# Mutating a minibinder against YtxJ

The target was the bacillithiol system redox-active protein YtxJ from Bacillaceae.

Target sequence: MAMQHITSKAEFDDYNKKDEFILLKHSNTCPISAYAYDQYVKFTEENPNFPAVYLVVQEDRALSNEIAETFHVKHESPQVIVFKNGNVAYHTSHRDITVEALEGAIQEQ

The starting binder had 86 residues: SPNMSDKEAVELMMKAVEAFGAAGDDEELKKDHLEAILAYLGPERTLKALKKARKKLEKEGNKKLLKALKEFAKQLKEVIKEQEAQ

The two are predicted to dock like this:
């Protein structure tokens, strides 16, 4: 699988040392999140060298909340956050999580 | 979504209510479900779909999902009021 399930702050911090990476907050019981998950998977398949992770909100609540608090991004699920140089460069949620939007976000300078 | 039919919106609402009810005591997950359907359909289509879902569940006699729907509706209206106040 091209994207990694992360569950801890240590795993998140390892990814946040990279120049850039993308995170999906996913809910495996939410019908809306299934659409976003499908779009995210397609994005990772089309961009296999872009570091990609996900967490499952029901399983990884502590990590999910810590990210929202640390970076001042209101928690949503589903939610995608792009990190560049240790900071939030872009975030979007729900229906706005599309392959096109994510590709645009990672290409921006 | 603007492109979703009314029948599809009711089906999505039924799934959202079921997921809400299955969340048990996890109030953060319940709120996630409420906010997701609201963002997806908007407040007017969400309320319309909710009314139609209620009628469908009443016709089917689905008491468990009707109980979940009553709580869902109460919390949904509170979230809508809060968003409108901003």
């Amino acid at each position: 699988m091209a994207m990694q399930h992360i569950t801890s702050k240590a795993e998140f911090d390892d990814y946040n040392k990279k120049d850039e990476f993308i995170l999906l907050k996913h809910s495996n019981t939410c019908p809306i999140s299934a659409y976003a998950y499908d779009q995210y998977v397609k994005f990772t398949e089309e961009n296999p060298n872009f570091p990609a992770v996900y967490l499952v909100v029901q399983e990884d609540r502590a990590l999910s909340n810590e990210i929202a608090e640390t970076f001042h991004v209101k928690h949503e699920s589903p939610q995608v956050i792009v990190f560049k140089n240790g900071n939030v460069a872009y975030h979007t949620s729900h229906r706005d999580i599309t392959v096109e939007a994510l590709e645009g976000a990672i290409q921006e300078q | 979504s603007p492109n979703m039919s009314d029948k599809e919106a009711v089906e999505l609402m039924m799934k959202a209510v079921e997921a809400f009810g299955a969340a048990g005591d996890d109030e953060e997950l319940k709120k996630d479900h409420l906010e997701a359907i609201l963002a997806y359909l908007g407040p007017e289509r969400t309320l319309k779909a909710l009314k139609k879902a209620r009628k469908k569940l009443e016709k089917e006699g689905n008491k468990k999902l009707l109980k979940a729907l009553k709580e869902f509706a109460k919390q949904l209206k509170e979230v809508i009021k809060e968003q409108e106040a901003q």

The site on YtxJ combined helical residues, including Pro31, Ile32 and Arg61, with loop residues such as Cys30, His75, Ser77, His94 and Arg95. The binder met it mainly through its first two helices. All structures and outcomes were inferred from computational predictions, and none was measured. Each mutant was made from, and compared with, the best design so far, called the reference.

## Mutant 1

Relative to the reference, lysine in place of Ala16 was predicted to strongly disfavor complex formation. The alanine, on the binder's first helix, had only grazed the target's Pro31. The mutant could not be placed reliably, perhaps because a charge is costly beside that nonpolar ring.

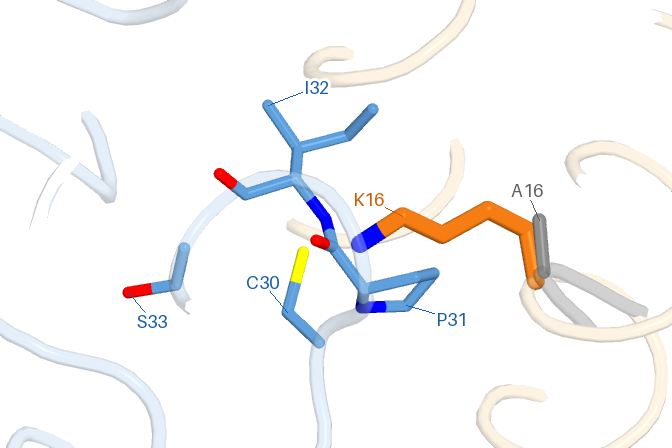
Lysine in place of Ala16, overlaid on the reference pose near target Cys30, Pro31 and Ile32, with the old side chain gray, the new one orange and target residues blue. In every panel, a dashed line is a polar contact in that particular model; the text follows the consensus of the predictions, so the two can differ.

## Mutant 2

Serine in place of Ala16 gave essentially no change in predicted affinity. Like alanine, it just brushed the target's Pro31, so a small, uncharged substitute apparently cost little and added little.

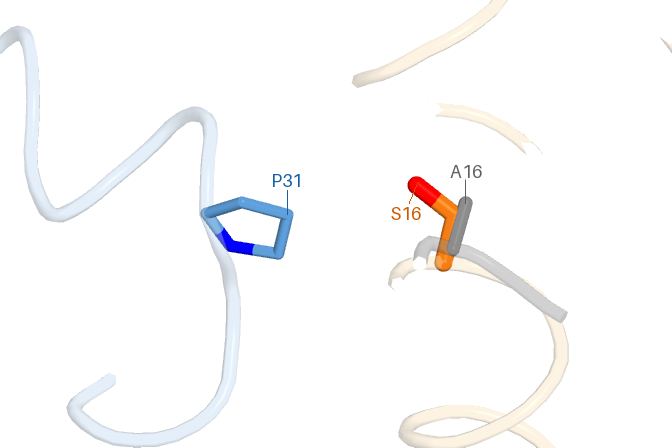
Serine in place of Ala16, with target Pro31.

## Mutant 3

The binder was altered by leucine in place of Glu35, and its modelled grip loosened. This second-helix glutamate had lightly touched the target's Lys74 and His94, whereas leucine grazed only His94. Binder His33 gained a hydrogen bond to target Thr29, but losing a negative charge near the lysine may have mattered more.

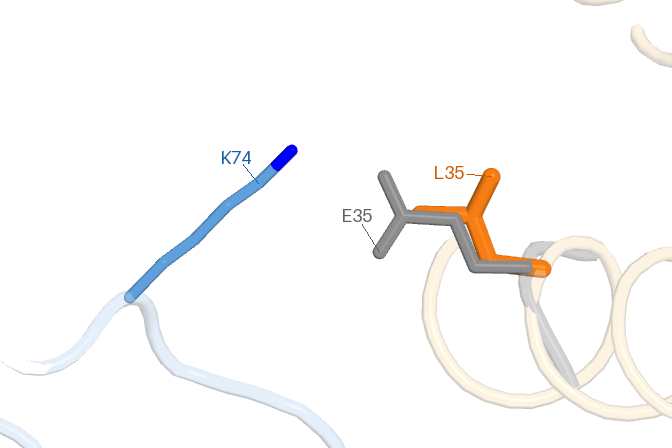
Leucine in place of Glu35, with target Lys74.

## Mutant 4

Glutamine in place of Asp32 was predicted to weigh heavily against complex formation. From the second helix, the aspartate had hydrogen-bonded to the target's His75 and packed against its Ser77. Glutamine is longer and neutral, and either difference could have upset that fit. No dependable pose emerged.

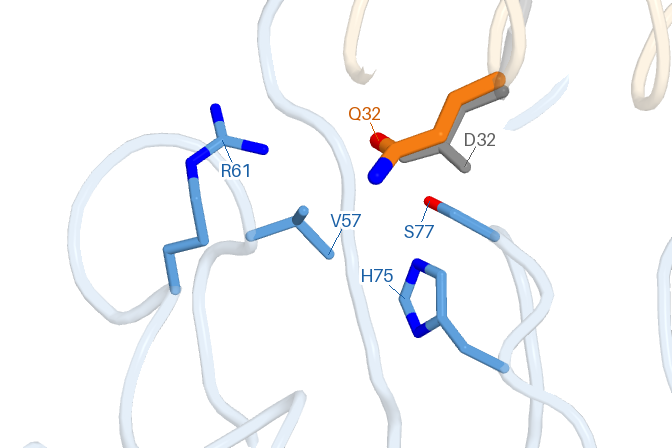
Glutamine in place of Asp32, with target Arg61, His75 and Ser77.

## Mutant 5

Lysine in place of Ala16, together with isoleucine in place of Glu28, brought a large loss in predicted affinity and an uncertain pose. Isoleucine could not keep the glutamate's salt bridge to target Arg61. However, the lysine had been very damaging alone, so the isoleucine's own effect remained unknown.

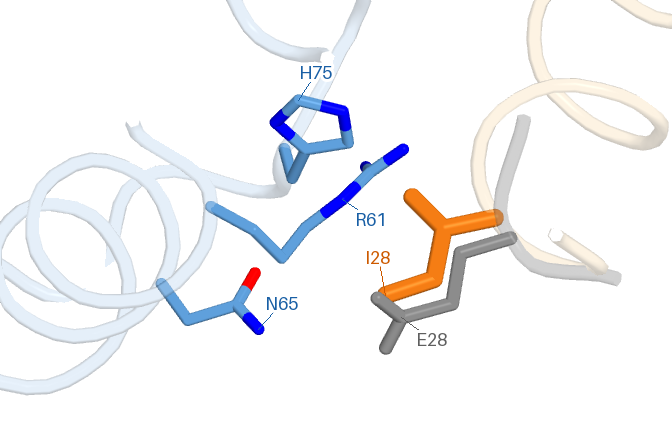
Isoleucine in place of Glu28, overlaid on the reference pose near target Arg61, Asn65 and His75.

## Mutant 6

With tyrosine in place of Asp32, the binder's computed grip slackened sharply. No convincing complex remained to inspect. As with glutamine, a larger neutral group had replaced the short acid, suggesting that the spot by the target's His75 and Ser77 was selective for size, charge or both.

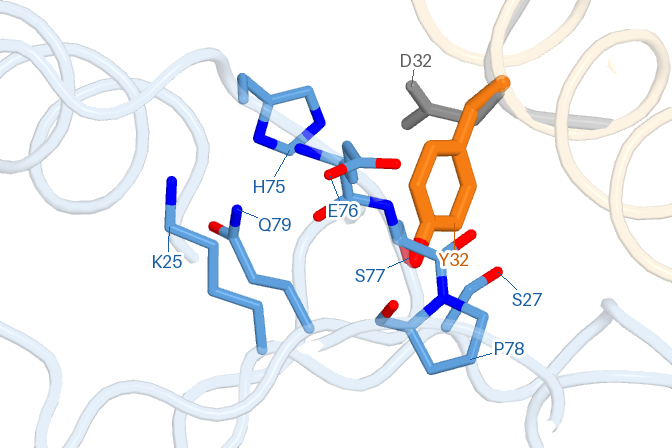
Tyrosine in place of Asp32, overlaid on the reference pose near target His75, Ser77 and Pro78.

## Mutant 7

Against the reference, glutamine in place of Glu35 with tyrosine in place of Ala39 was predicted to disfavor binding. The alanine had rested against the target's His94, and the mutant's placement was unreliable. Crowding by the ring or loss of the acid near target Lys74 could have been responsible.

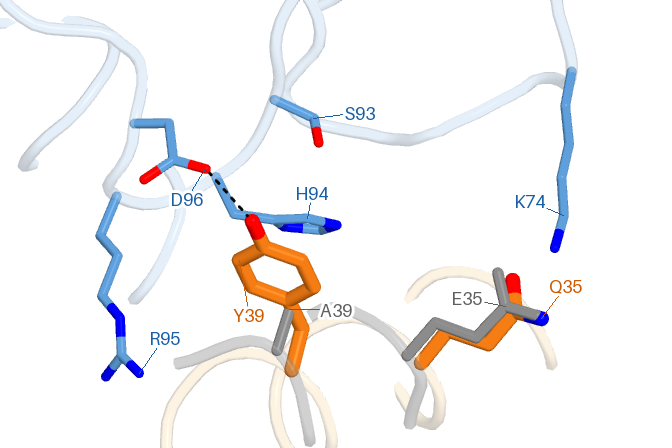
Tyrosine in place of Ala39 and glutamine in place of Glu35, with target Lys74, His94 and Arg95.

## Mutant 8

Threonine in place of Leu29, with asparagine in place of His33, left predicted affinity about level. On the second helix, threonine exchanged leucine's glancing contacts for a hydrogen bond to target Arg61, while asparagine packed on target Cys30 as histidine had. Binder Lys15 stopped packing against target Pro31, possibly offsetting the new bond.

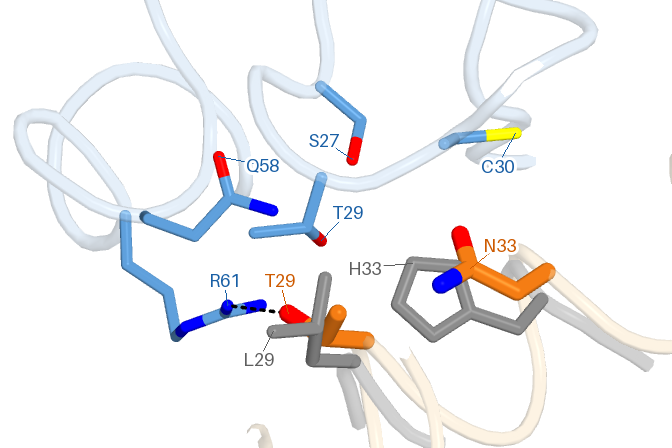
Threonine in place of Leu29 and asparagine in place of His33, with target Cys30, Gln58 and Arg61.

## Mutant 9

The binder received phenylalanine in place of Glu28, and its modelled hold stayed much as it was. The salt bridge to target Arg61 disappeared, but the ring still packed against that residue. Aromatic rings can lie favorably against arginine, which may have made up for the lost charge pairing.

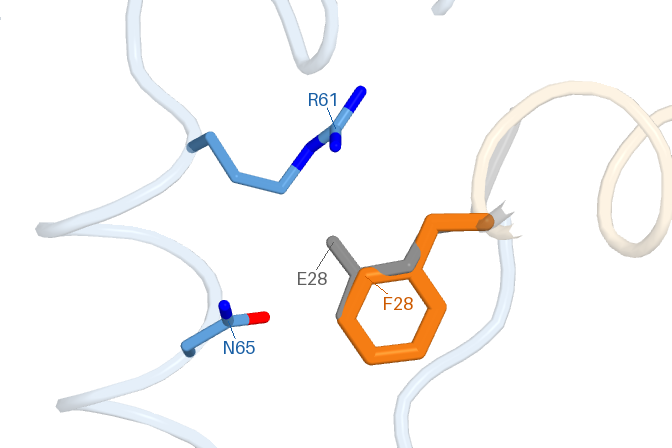
Phenylalanine in place of Glu28, with target Arg61 and Asn65.

## Mutant 10

Aspartate in place of Ala36 appeared, in the prediction, to hinder complex formation. This second-helix alanine had packed against the target's Ile32. The mutant's pose was doubtful, plausibly because a carboxylate would have to shed water beside a hydrophobic side chain.

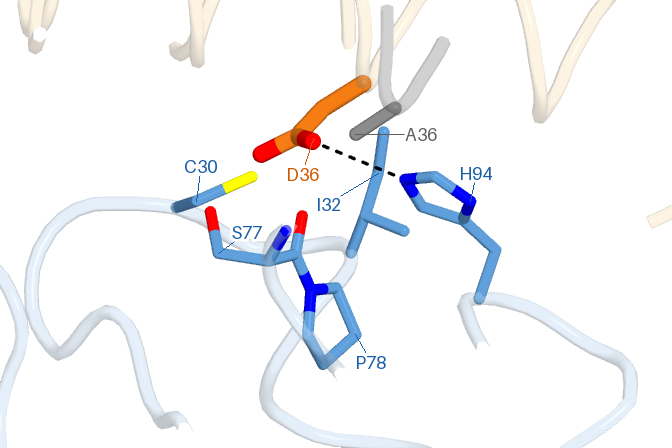
Aspartate in place of Ala36, with target Cys30, Ile32 and His94.

## Mutant 11

Tyrosine in place of Ser1, with tryptophan in place of Tyr40, made no appreciable difference to computed affinity. The new N-terminal tyrosine packed on target Arg95, which serine had only skimmed. Tryptophan kept the contacts with target Ile32 and Arg95, reached target Tyr35 and added a backbone hydrogen bond to Arg95. Why these additions brought no gain was unclear.

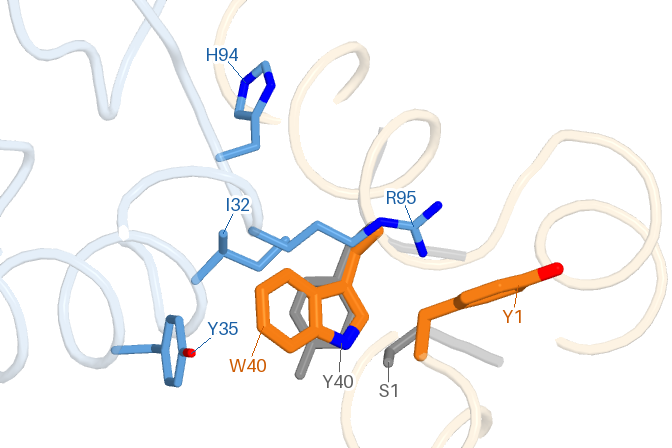
Tryptophan in place of Tyr40 and tyrosine in place of Ser1, with target Ile32, Tyr35 and Arg95.

## Mutant 12

Valine in place of Asp32 and alanine in place of Glu35 greatly weakened the predicted grip. No trustworthy pose was found. Both acids were gone, and valine's side chain could not hydrogen-bond to target His75. The result fitted earlier losses at both positions without separating their effects.

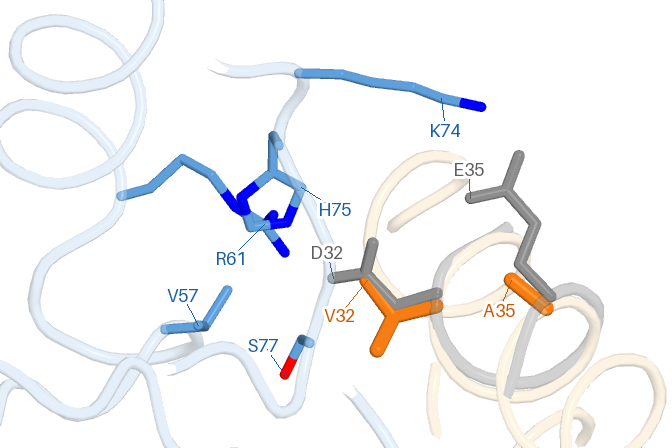
Valine in place of Asp32 and alanine in place of Glu35, overlaid on the reference pose near target Lys74, His75 and Ser77.

## Mutant 13

Relative to the reference, methionine in place of Ala16 was predicted to strongly favor complex formation. Where alanine had scarcely reached the target's Pro31, methionine packed on Cys30, Pro31 and Ile32, although binder Ala36 eased away from Ile32. A flexible, nonpolar chain probably covered a patch that serine was too short to fill and lysine too charged to suit. This mutant became the reference.

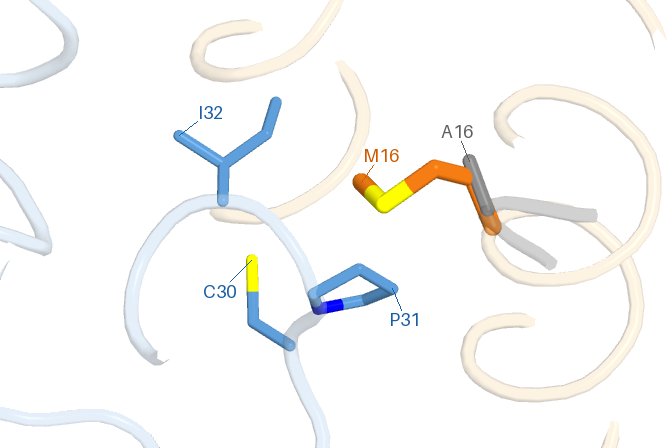
Methionine in place of Ala16, with target Cys30, Pro31 and Ile32.

## Mutant 14

Arginine in place of Ala36, on the Met16 background, caused a steep drop in predicted affinity and left the pose unresolved. The alanine had sat in light contact with the target's Ile32, Ser77 and His94. Since both charges had now fared poorly here, limited room or the cost of burying a charge seemed likely.

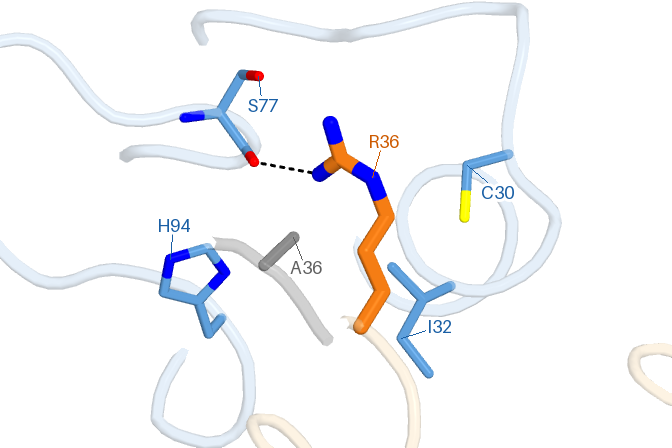
Arginine in place of Ala36, with target Ile32, Ser77 and His94.

## Mutant 15

The binder was changed by glutamate in place of Leu12, and its computed hold weakened. This first-helix leucine had packed against the target's Ile32, while glutamate merely brushed target Pro31. Losing that hydrophobic contact was the likely cause.

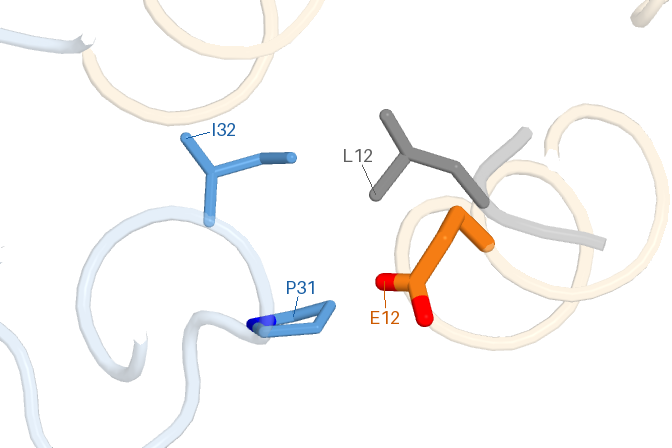
Glutamate in place of Leu12, with target Pro31 and Ile32.

## Mutant 16

Threonine in place of Leu29, with aspartate in place of His33, was predicted to favor complex formation. Threonine traded leucine's packing on target Gln58 for a hydrogen bond to target Arg61, and aspartate kept the contact with target Cys30. The similar pair in mutant 8 had been neutral, but it carried asparagine and lacked Met16, so no single mutation could be credited. Both mutations were carried forward.

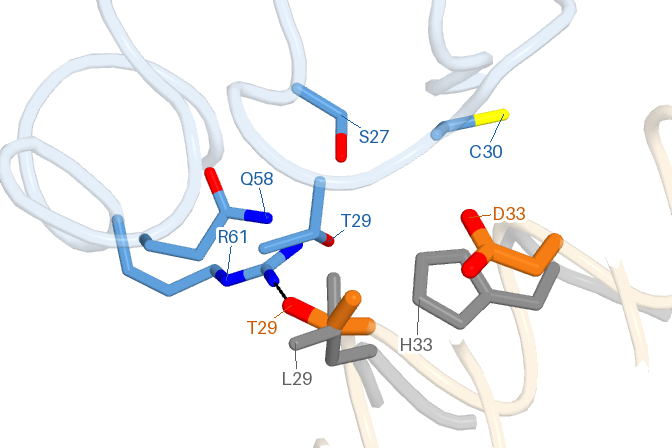
Threonine in place of Leu29 and aspartate in place of His33, with target Cys30, Gln58 and Arg61.

## The resulting design

The best design was mutant 16, carrying Met16, Thr29 and Asp33. Its interface was modelled with confidence, and its predicted binding was far better than at the start.

Final sequence: SPNMSDKEAVELMMKMVEAFGAAGDDEETKKDDLEAILAYLGPERTLKALKKARKKLEKEGNKKLLKALKEFAKQLKEVIKEQEAQ

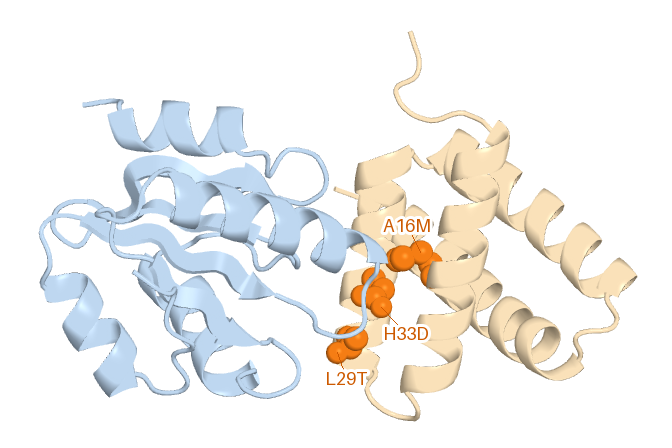
The final complex, with the target pale blue, the binder pale orange and the changed side chains as orange spheres.

## What the predictions favor

The predictions favored nonpolar cover for the target's Cys30, Pro31 and Ile32. Binder Met16 gave the largest gain there, alongside Leu12, with Lys15 also lying against the proline.

The target's Arg61, His75 and Ser77 were best met by a short acid at binder position 32. In the final model, Asp32 contacted all three, including a salt bridge to Arg61, and every mutant lacking it fared far worse. Binder Thr29, hydrogen-bonded to Arg61, and Asp33, against target Cys30, helped as a pair. Binder position 28 accepted either glutamate or phenylalanine.

Near the target's His94 and Arg95, the predictions supported keeping binder Ala36 and Ala39 small, though the latter was never changed alone, and an aromatic ring at position 40. Extra aromatic contact there brought no gain. The changes to avoid were glutamate at binder position 12, lysine at 16, either charge at 36, and removal of the acids at 32 and 35.